A nanobody against YhbY, edit by edit

The surface this binder covers belongs to YhbY, a ribosome assembly RNA-binding protein from Gammaproteobacteria. It has three parts: a loop running from G25 to S30 that leads into D31 and I34, a charged helical stretch with R56, E57, D58 and R60, and a greasy patch formed by A61, L62, A65, A68 and A69. P52 and V54 lie beside the loop. The surface therefore offers acids to bond with, small hydrophobic side chains to cover, and exposed loop backbone.

Target sequence: MSLQARERRNLRRVGHHLDPVVTIGDGGVSDGVIAETNRALKDHELIKVRLPAVEREDRRALADALCAACRAELVQSIGRIVLIYRAAAEPDPNKSNVLRHQLAR

The binder is a nanobody, numbered straight along its chain rather than by an antibody scheme.

Starting binder sequence: QVQLQESGGGLVQPGGSLRLSCAASGSTSSILFVGWYRQVPGKERELVATINNNGNAYFADSARGRFTISRGNAKNTVYLQMNNLKPEDTAVYYCWSLSNLGGLRSTWGQGTQVTVSS

In silico complex, binder last:
């Protein structure tokens, strides 16, 4: 699973105005967080996740763990926010942040 | 506080296998999950595998299907079994744990070198 540079740049542009919809709390990458993230990815394909206030290297480790668990691509990391992507097999044009961005253009 | 000690690294031929061990000591009941990461000089550390307290395991794409992760009977040791090793698996492998000790705390081990040489 790999995104090309152009695809990443487009996803970063699409994701710029998104608010986080998942938060990793003091339980880390728990089964509950994974389930919530999978549901959000299925619905929206591109989402922001808020990480806990830990050191940068640890935030990266948490993001990588979440992406591996959800089979998602890490698109961008800024501070405590990561933008992650997983294409849905049948994206819903009413819910997908990628499809909604294309239509609203 | 938690301390981690890796072992099991070494030199192996392509197609071979190694088992890495990560022994945790200290406040081990506070550990939320354990992960294996690796680093090639000049690059950022990257995830290989994690295992949580329920025994659920997760893998990076590069490891999926070739590596397994498990806990020992005492649950203070985590093993990374690496099969069908390739030259691109050459790296320093680090054990990492995340604990809740009145707040999230993390610990990295010292690293163990794995070299896959043709």
């Amino acid at each position: 699973m790999s995104l090309q540079a152009r695809e990443r740049r487009n996803l970063r542009r699409v994701g710029h105005h998104l608010d986080p919809v998942v938060t990793i709390g003091d339980g880390g990458v728990s089964d509950g967080v994974i389930a919530e993230t999978n549901r959000a990815l299925k619905d929206h394909e591109l989402i922001k996740v808020r990480l806990p206030a830990v050191e940068r290297e640890d935030r990266r480790a948490l993001a990588d763990a979440l992406c591996a668990a959800c089979r998602a691509e890490l698109v961008q990391s800024i501070g405590r926010i990561v933008l992650i992507y997983r294409a849905a097999a049948e994206p819903d044009p009413n819910k997908s942040n990628v499809l909604r961005h294309q239509l609203a253009r | 506080q938690v301390q981690l000690q890796e072992s099991g690294g070494g030199l192996v031929q392509p197609g071979g296998s190694l088992r890495l061990s990560c022994a945790a000591s200290g406040s081990t009941s506070s550990i939320l999950f354990v992960g294996w990461y690796r680093q090639v000089p000049g690059k950022e550390r990257e995830l290989v595998a994690t295992i949580n307290n329920n025994g659920n395991a997760y893998f990076a794409d590069s490891a999926r299907g070739r590596f397994t992760i498990s806990r020992g009977n005492a649950k203070n040791t985590v093993y990374l079994q690496m099969n069908n090793l390739k030259p691109e698996d050459t790296a320093v492998y680090y054990c990492w744990s995340l604990s809740n000790l009145g707040g999230l705390r993390s610990t990295w081990g010292q690293g163990t070198q794995v070299t896959v040489s043709s």

In the starting model, binder CDR1 residues L32 and F33 pack on the target's G27 and on V29 and L62. In CDR2, N52, N54 and N56 all hydrogen-bond to D31, while Y58 covers I34 and A69. In CDR3, W96 and S106 bond to D58, and L104 packs on D26, P52 and V54. The framework adds salt bridges from E44 to R60 and from R45 to E57. All of this, poses and binding outcomes alike, comes from computed structures; nothing here has been measured. Each mutant below is compared with the running best, the strongest design so far by prediction, which at first is the starting binder.

The first mutant carries A57T in CDR2 and N100R in CDR3. A57 has no steady contact with the target, and N100 only grazes the target's D26. Under A57T and N100R, the interface with the target is predicted to become much weaker, and the running best stays. The model settles on no reliable placement, so there are no new contacts to read. An arginine near an acid looks reasonable on charge alone, and the contacts do not explain the result.

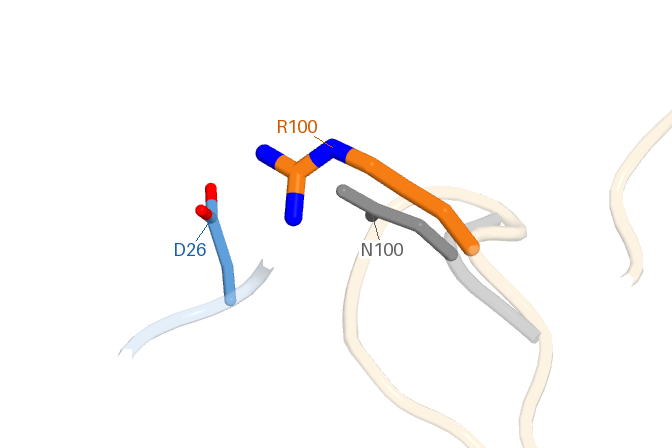
Binder edit N100R in orange over the old side chain in gray, laid onto the earlier design's pose, with the target's D26 in blue. The close-ups each come from a single predicted structure, whose polar contacts are dashed; the text goes by what most predictions agree on, which may be fewer bonds.

The next mutant, again built on the starting binder, pairs two CDR2 edits, N52V and Y58L. N52 hydrogen-bonds to the target's D31, and Y58 packs on I34 and A69. After N52V and Y58L, the binder is predicted to show a large loss in affinity relative to the running best, which is kept. Again no trustworthy pose emerges. Leucine is greasy but lacks tyrosine's broad ring, so poorer cover of the helical patch is a possible cause, though the two edits cannot be separated.

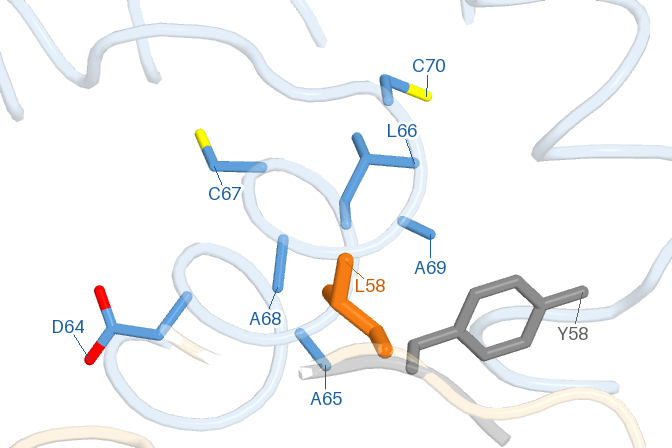
Binder edit Y58L laid onto the earlier design's pose, near the target's D64 to C70 stretch.

Now come N53D in CDR2 with G103S and L104I in CDR3. Neither N53 nor G103 has a steady contact; L104 packs on the target's D26, P52 and V54. Assuming the binder acquires N53D, G103S and L104I, the complex with the target is predicted to be less stable, and the running best stands. I104 keeps D26 and V54 but loses P52, while D53 and S103 touch nothing steadily. N100 gains a hydrogen bond to the backbone of D26, yet F33 leaves L62, N56 loses its bond to D31, and W96 no longer packs on D58. The extra negative charge in a loop that faces D31 may contribute.

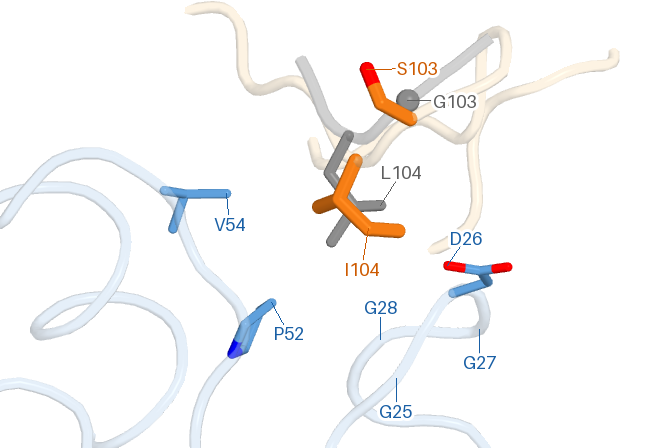
Binder edits L104I and G103S beside the target's G25 to G28 loop, P52 and V54.

The following mutant combines F33D in CDR1 with W96F in CDR3. F33 packs on the target's V29 and L62; W96 hydrogen-bonds to D58 and packs on D58, A61 and L62. Binding of the binder after F33D and W96F is predicted to be far better than that of the running best, so this mutant takes over that role. Neither new residue makes a steady contact. Y37 moves from A61 to D64, where it bonds and packs, and N100 bonds to the backbone of D26, while L104 lets go of P52. These contacts do not account for so large a gain, nor do they say which edit matters.

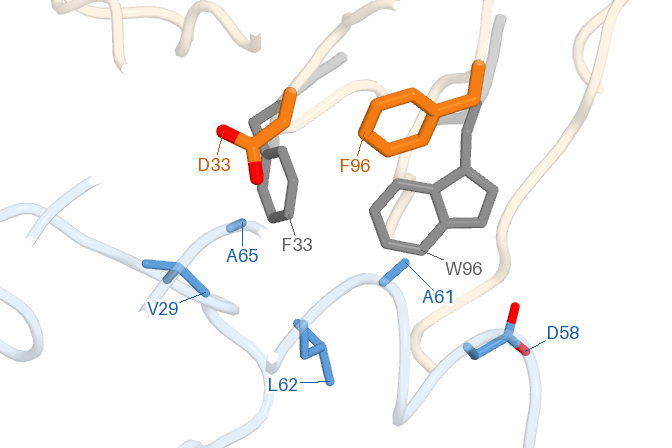
Binder edits W96F and F33D near the target's V29, D58, A61, L62 and A65.

With D33 and F96 in place, N52R and Y58Q are tried in CDR2. N52 bonds to the target's D31, and Y58 now packs on I34, A68 and A69. Binding verdict, N52R and Y58Q in the binder: predicted to be worsened, with the running best unchanged. R52 does form a salt bridge with D31, but Q58 holds only A69, and L98 drops its packing on L62. A likely reason is that glutamine, polar and without a ring, covers a greasy patch less well than tyrosine, and the new salt bridge does not make up for it.

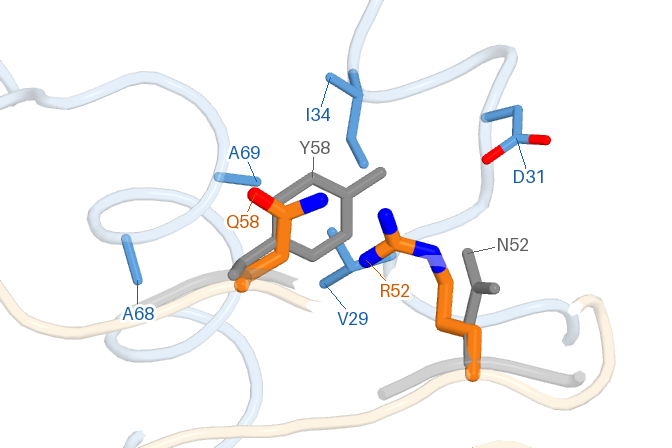
Binder edits Y58Q and N52R near the target's V29, D31, I34, A68 and A69.

Next, T50I in CDR2 joins F96W in CDR3, the latter restoring the starting tryptophan. Neither T50 nor F96 has a steady target contact. The T50I and F96W mutant is expected to bind the target more avidly than the running best, and it becomes the new one. I50 packs on A65, and W96 regains its hydrogen bond to D58 and its packing on A61 and L62. D33 now packs on V29 and bonds to its backbone, and Y37 returns from D64 to the backbone of A61; N54 loses its bond to D31. The gain fits added hydrophobic cover, with tryptophan also able to hydrogen-bond, but the edits share the credit.

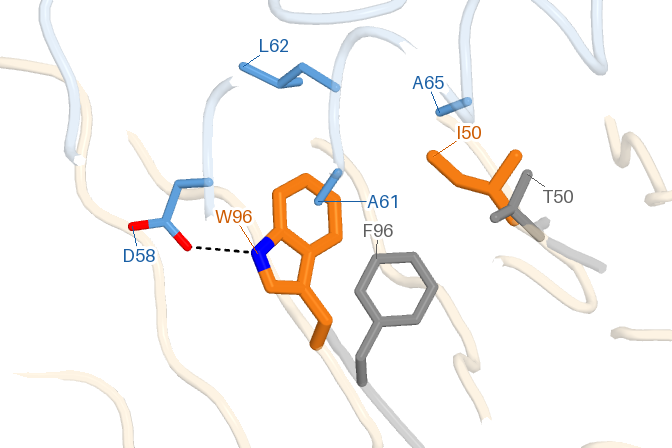
Binder edits F96W and T50I near the target's D58, A61, L62 and A65.

Two CDR3 edits follow, L98P and N100E. L98 brushes the target's G28 and L62, and N100 lightly meets D26. Under L98P and N100E, the interface with the target is predicted to become much weaker, and the running best remains. P98 packs on L62, but E100 finds no steady partner. N54 regains a bond to D31, while L32 leaves G27, D33 stops packing on V29, and N52 loses its bond to the V29 backbone. Placing a glutamate near the acidic D26 probably invites repulsion.

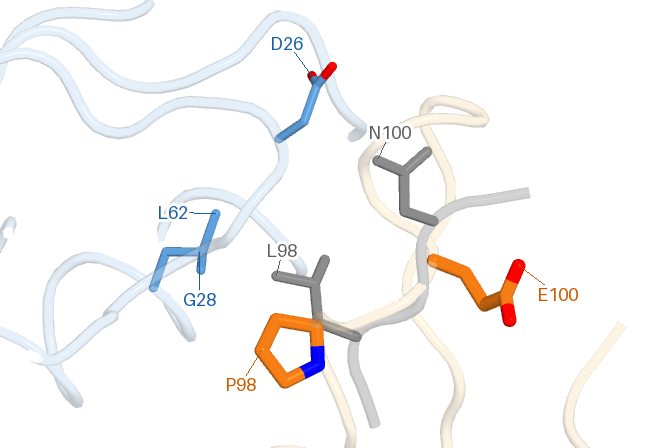
Binder edits L98P and N100E near the target's D26, G28 and L62.

Another mutant takes L32I and D33S in CDR1 and N56D in CDR2. L32 packs on the target's G27, D33 packs on V29 and bonds to its backbone, and N56 bonds to D31. After L32I, D33S and N56D, the binder is predicted to show a large loss in affinity relative to the running best, which is retained. I32 still packs on G27, but S33 has no steady contact and D56 sits close to D31 with the same charge. N52 loses its bond to D31, and N54 trades its hold on the D31 backbone for a bond to the side chain. Repulsion between the two acids is a plausible part of the cause.

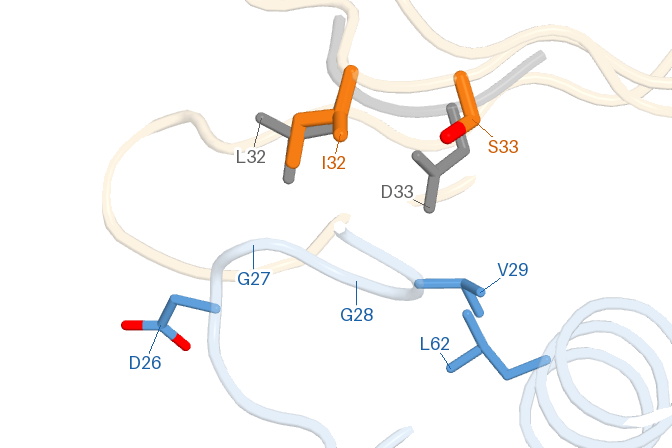
Binder edits L32I and D33S near the target's D26 to V29 loop and L62.

D33F, which restores the starting CDR1 residue, is now combined with N100R and L104I in CDR3. D33 holds V29 as before, N100 grazes the target's D26, and L104 packs on D26 and P52. Assuming the binder acquires D33F, N100R and L104I, the complex with the target is predicted to be far less stable, and the running best stays. No dependable pose is found. Phenylalanine's side chain cannot replace aspartate's hydrogen bond to V29, which may matter, but three edits are mixed here.

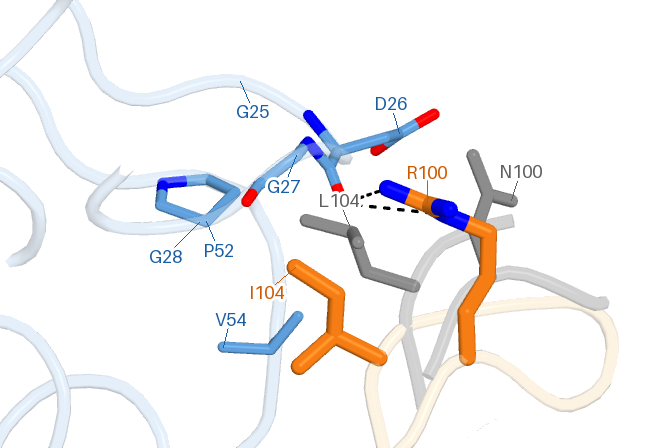
Binder edits L104I and N100R near the target's G25 to G28 loop, P52 and V54.

D33A in CDR1 then comes with S106H in CDR3. D33 bonds to the backbone of the target's V29 and packs there; S106 bonds to and packs on D58. Binding of the binder after D33A and S106H is predicted to be far worse than that of the running best, which is kept. The placement is again unreliable. Alanine's side chain cannot hydrogen-bond, so the hold on V29 would be lost, though the bulkier histidine could equally be at fault.

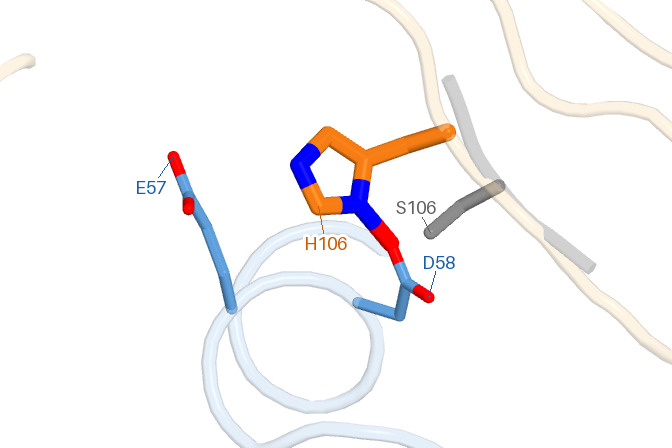
Binder edit S106H near the target's E57 and D58.

Three CDR3 edits arrive together: L98W, S99I and L101G. L98 only skims the target's G28 and L62, and S99 and L101 have no steady contact. Binding verdict, L98W, S99I and L101G in the binder: predicted to be improved, and this mutant becomes the running best. W98 packs on G28, P52, V54 and L62 and bonds to the backbone of D26. R105 forms a salt bridge with D26 and packs on V54, and R45 adds packing on E57. In exchange, L104 leaves D26 and P52, and D61 loses its salt bridge with R71. Tryptophan's large aromatic surface suits this corner, although I99 and G101, which touch nothing steadily, may also play a part.

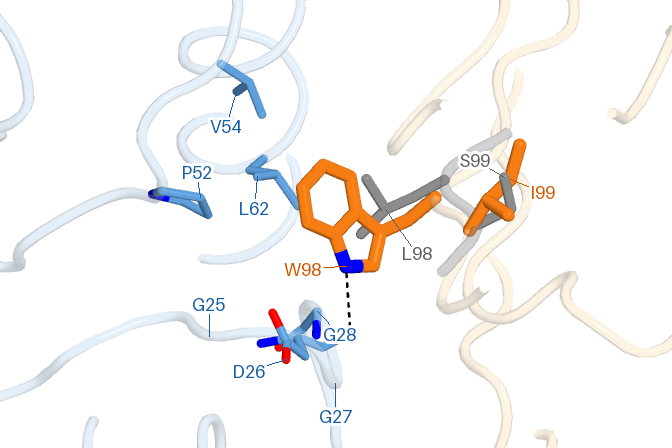
Binder edits L98W and S99I near the target's G25 to G28 loop, P52, V54 and L62.

On that design, I50G and Y58W in CDR2 are joined by S106R in CDR3. I50 packs on the target's A65, Y58 on I34, A68 and A69, and S106 bonds to and packs on D58. The I50G, Y58W and S106R mutant is expected to bind the target far less avidly than the running best, which holds. W58 spreads over V29, I34, A65, A68 and A69, and R106 makes a salt bridge with D58, but G50 touches nothing steadily. The whole pose shifts: N56 reaches I34 and W98 reaches D58, while Y37 loses A61 and E44 loses R60. Glycine leaves no side chain to cover A65, one possible reason among three edits.

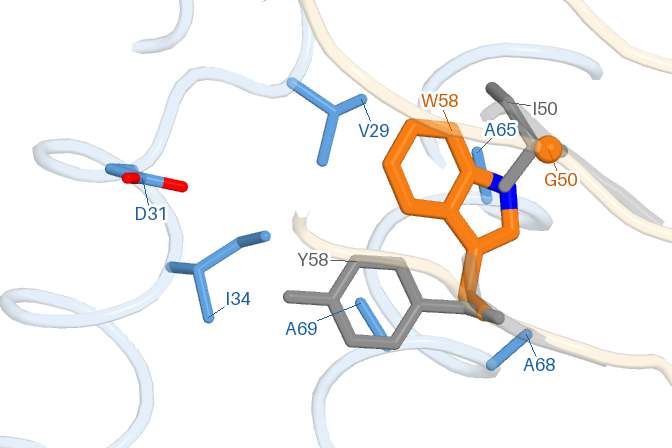
Binder edits Y58W and I50G near the target's V29, D31, I34, A65, A68 and A69.

S106R returns, this time with N56Q in CDR2. N56 bonds to the target's D31, and S106 bonds to and packs on D58. Under N56Q and S106R, the interface with the target is predicted to become much weaker, so the running best is unchanged. R106 gains a salt bridge with D58 and packs on E57 and D58, but Q56 scarcely meets D31. R45 stops packing on E57, and R105 loses both D26 and V54. A long, positive side chain may be disturbing the arginines already at work nearby.

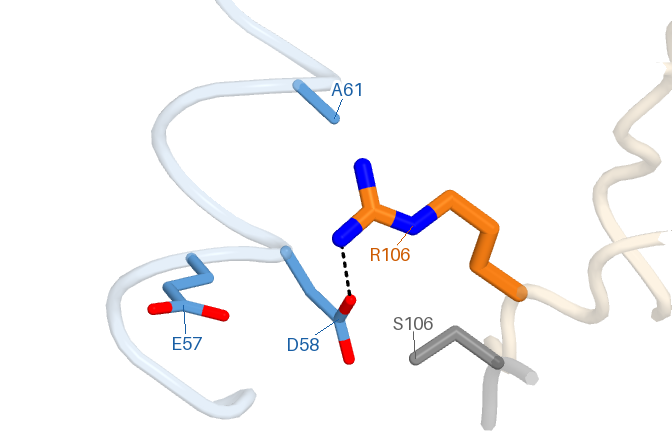
Binder edit S106R near the target's E57, D58 and A61.

The next mutant spans all three loops, with D33V, N52I and W98L. D33 packs on V29 and bonds to its backbone, N52 bonds to that backbone and to the target's D31, and W98 bonds to the D26 backbone while packing on G28, P52, V54 and L62. After D33V, N52I and W98L, the binder is predicted to show a large loss in affinity relative to the running best, which stays. V33 barely meets V29, I52 packs on D31, and L98 keeps only L62. N100 bonds to the D26 backbone, L104 recovers P52, and N54 switches to the D31 side chain, but R45 no longer packs on E57. Leucine is smaller than tryptophan and its side chain cannot hydrogen-bond, which fits the lost cover.

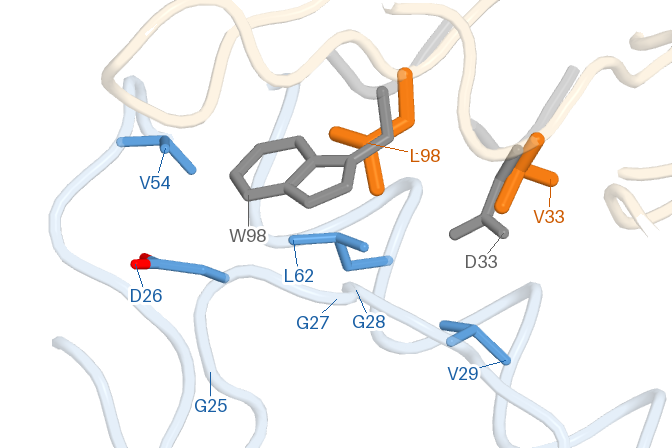
Binder edits W98L and D33V near the target's G25 to V29 loop, V54 and L62.

F59Y in CDR2 and N100R in CDR3 come next. F59 just reaches the target's A68, and N100 packs on D26. Assuming the binder acquires F59Y and N100R, the complex with the target is predicted to be about as stable as before, and the running best is kept. Y59 still just reaches A68, and R100 has no steady contact. Both positions seem to lie at the margin of the interface, where a change in side chain costs little.

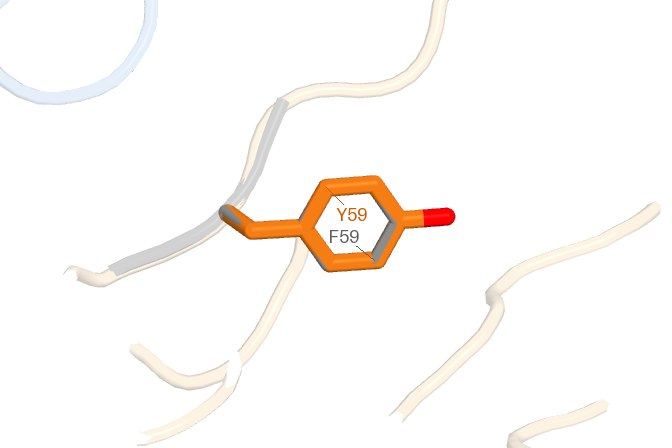
Binder edit F59Y, with no target residue close enough to be drawn.

L32W in CDR1, Y58P in CDR2 and N100K in CDR3 form another mutant. L32 packs on the target's G27, Y58 on I34, A68 and A69, and N100 on D26. Binding of the binder after L32W, Y58P and N100K is predicted to be far worse than that of the running best, which remains. W32 packs on G27 and adds a bond to its backbone, but P58 loses I34 and K100 only brushes D26. Proline has no aromatic ring to lay over the patch, a likely contributor.

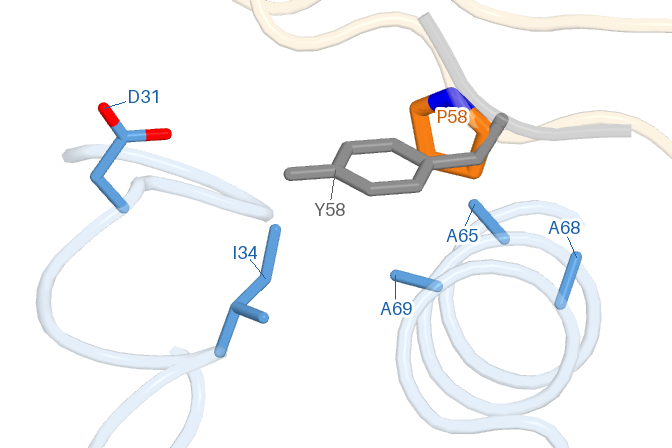
Binder edit Y58P near the target's D31, I34, A65, A68 and A69.

D33S in CDR1 is paired with N56T in CDR2. D33 bonds to the V29 backbone and packs on V29, and N56 bonds to the target's D31. Binding verdict, D33S and N56T in the binder: predicted to be worsened, and the running best stands. Neither S33 nor T56 makes a steady contact. N52 loses its bond to D31, N54 swaps the D31 backbone for its side chain, and D61 regains a salt bridge with R71. Serine is shorter than aspartate and uncharged, which may explain the lost hold on V29.

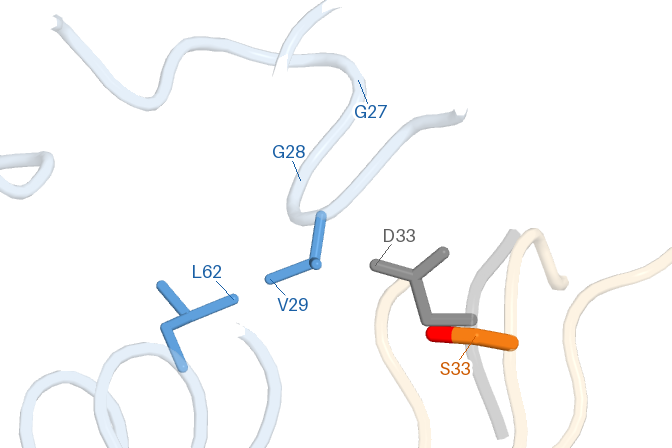
Binder edit D33S near the target's G27, G28, V29 and L62.

N52I and N56S in CDR2 are tried with N100G in CDR3. N52 bonds to the V29 backbone and to the target's D31, N56 bonds to D31, and N100 packs on D26. The N52I, N56S and N100G mutant is expected to bind the target about as the running best does, so the running best is not replaced. I52 packs on D31, S56 touches nothing steadily, and G100 barely meets D26. N54 now bonds to the D31 side chain instead of its backbone, and W98 and L104 both pack on D26, though R105 loses its salt bridge there. Those new contacts may offset the lost ones.

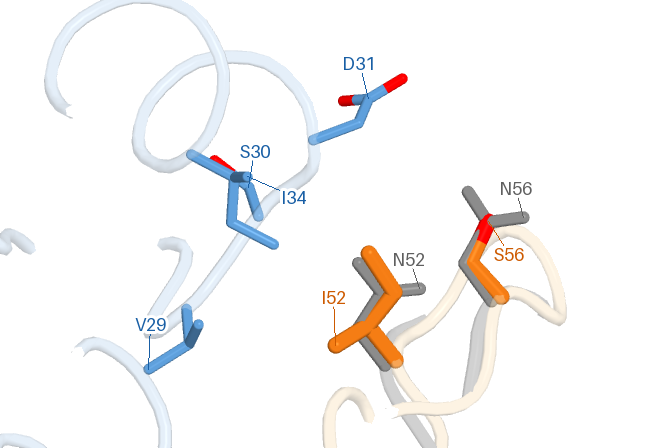
Binder edits N52I and N56S near the target's V29, S30, D31 and I34.

The overall best is therefore the mutant that brought in L98W, S99I and L101G. It differs from the starting binder by those three edits plus F33D and T50I, and is predicted to bind far better than the start, with a confident interface.

Best binder sequence: QVQLQESGGGLVQPGGSLRLSCAASGSTSSILDVGWYRQVPGKERELVAIINNNGNAYFADSARGRFTISRGNAKNTVYLQMNNLKPEDTAVYYCWSWINGGGLRSTWGQGTQVTVSS

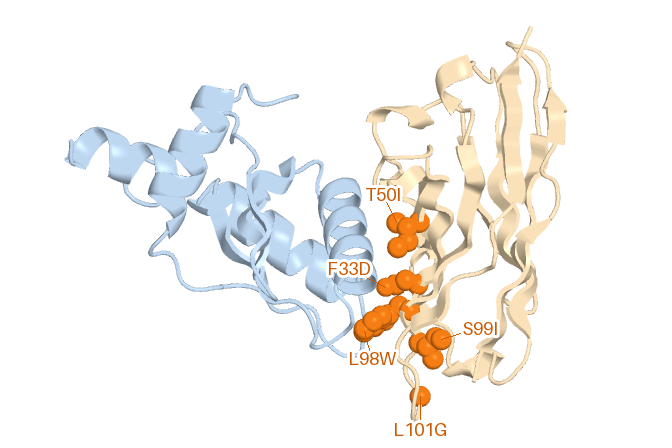
The whole complex, target in pale blue and binder in pale orange, with side chains that differ from the start shown as orange spheres.

What the predictions favor on this target is broad aromatic cover over the greasy patches, with polar side chains placed to meet the loop backbone and the acids. Position 58 wants tyrosine: leucine, glutamine, proline and tryptophan all appear in weaker mutants, though always with other edits. Position 98 favors tryptophan, which spans G28, P52, V54 and L62; leucine and proline there accompany losses. At 96, tryptophan joins D58 to A61 and L62, and at 50 isoleucine covers A65.

Position 33 favors aspartate, which reaches the V29 backbone. Phenylalanine, serine, alanine and valine all come with losses once aspartate is in place, never as single edits. Position 106 is best left as serine beside D58: histidine and arginine appear only in much weaker mutants, even when arginine gains a salt bridge. Leucine is the safer choice at 104, since isoleucine appears only in losing company.

Other places are more forgiving. The asparagines at 52 and 56 bond to D31, yet isoleucine and serine can replace them together at little predicted cost. Position 100 tolerates arginine or glycine in the best background. Extra acids facing D26 or D31 are best avoided, as N100E and N56D both coincide with large losses. The framework contacts from E44 to R56 and R60, from R45 to E57, and from W108 to D58 were never edited, so keeping them is prudent rather than proven. The broader lesson is that one new salt bridge is a poor trade if it disturbs the packing and bonds around it.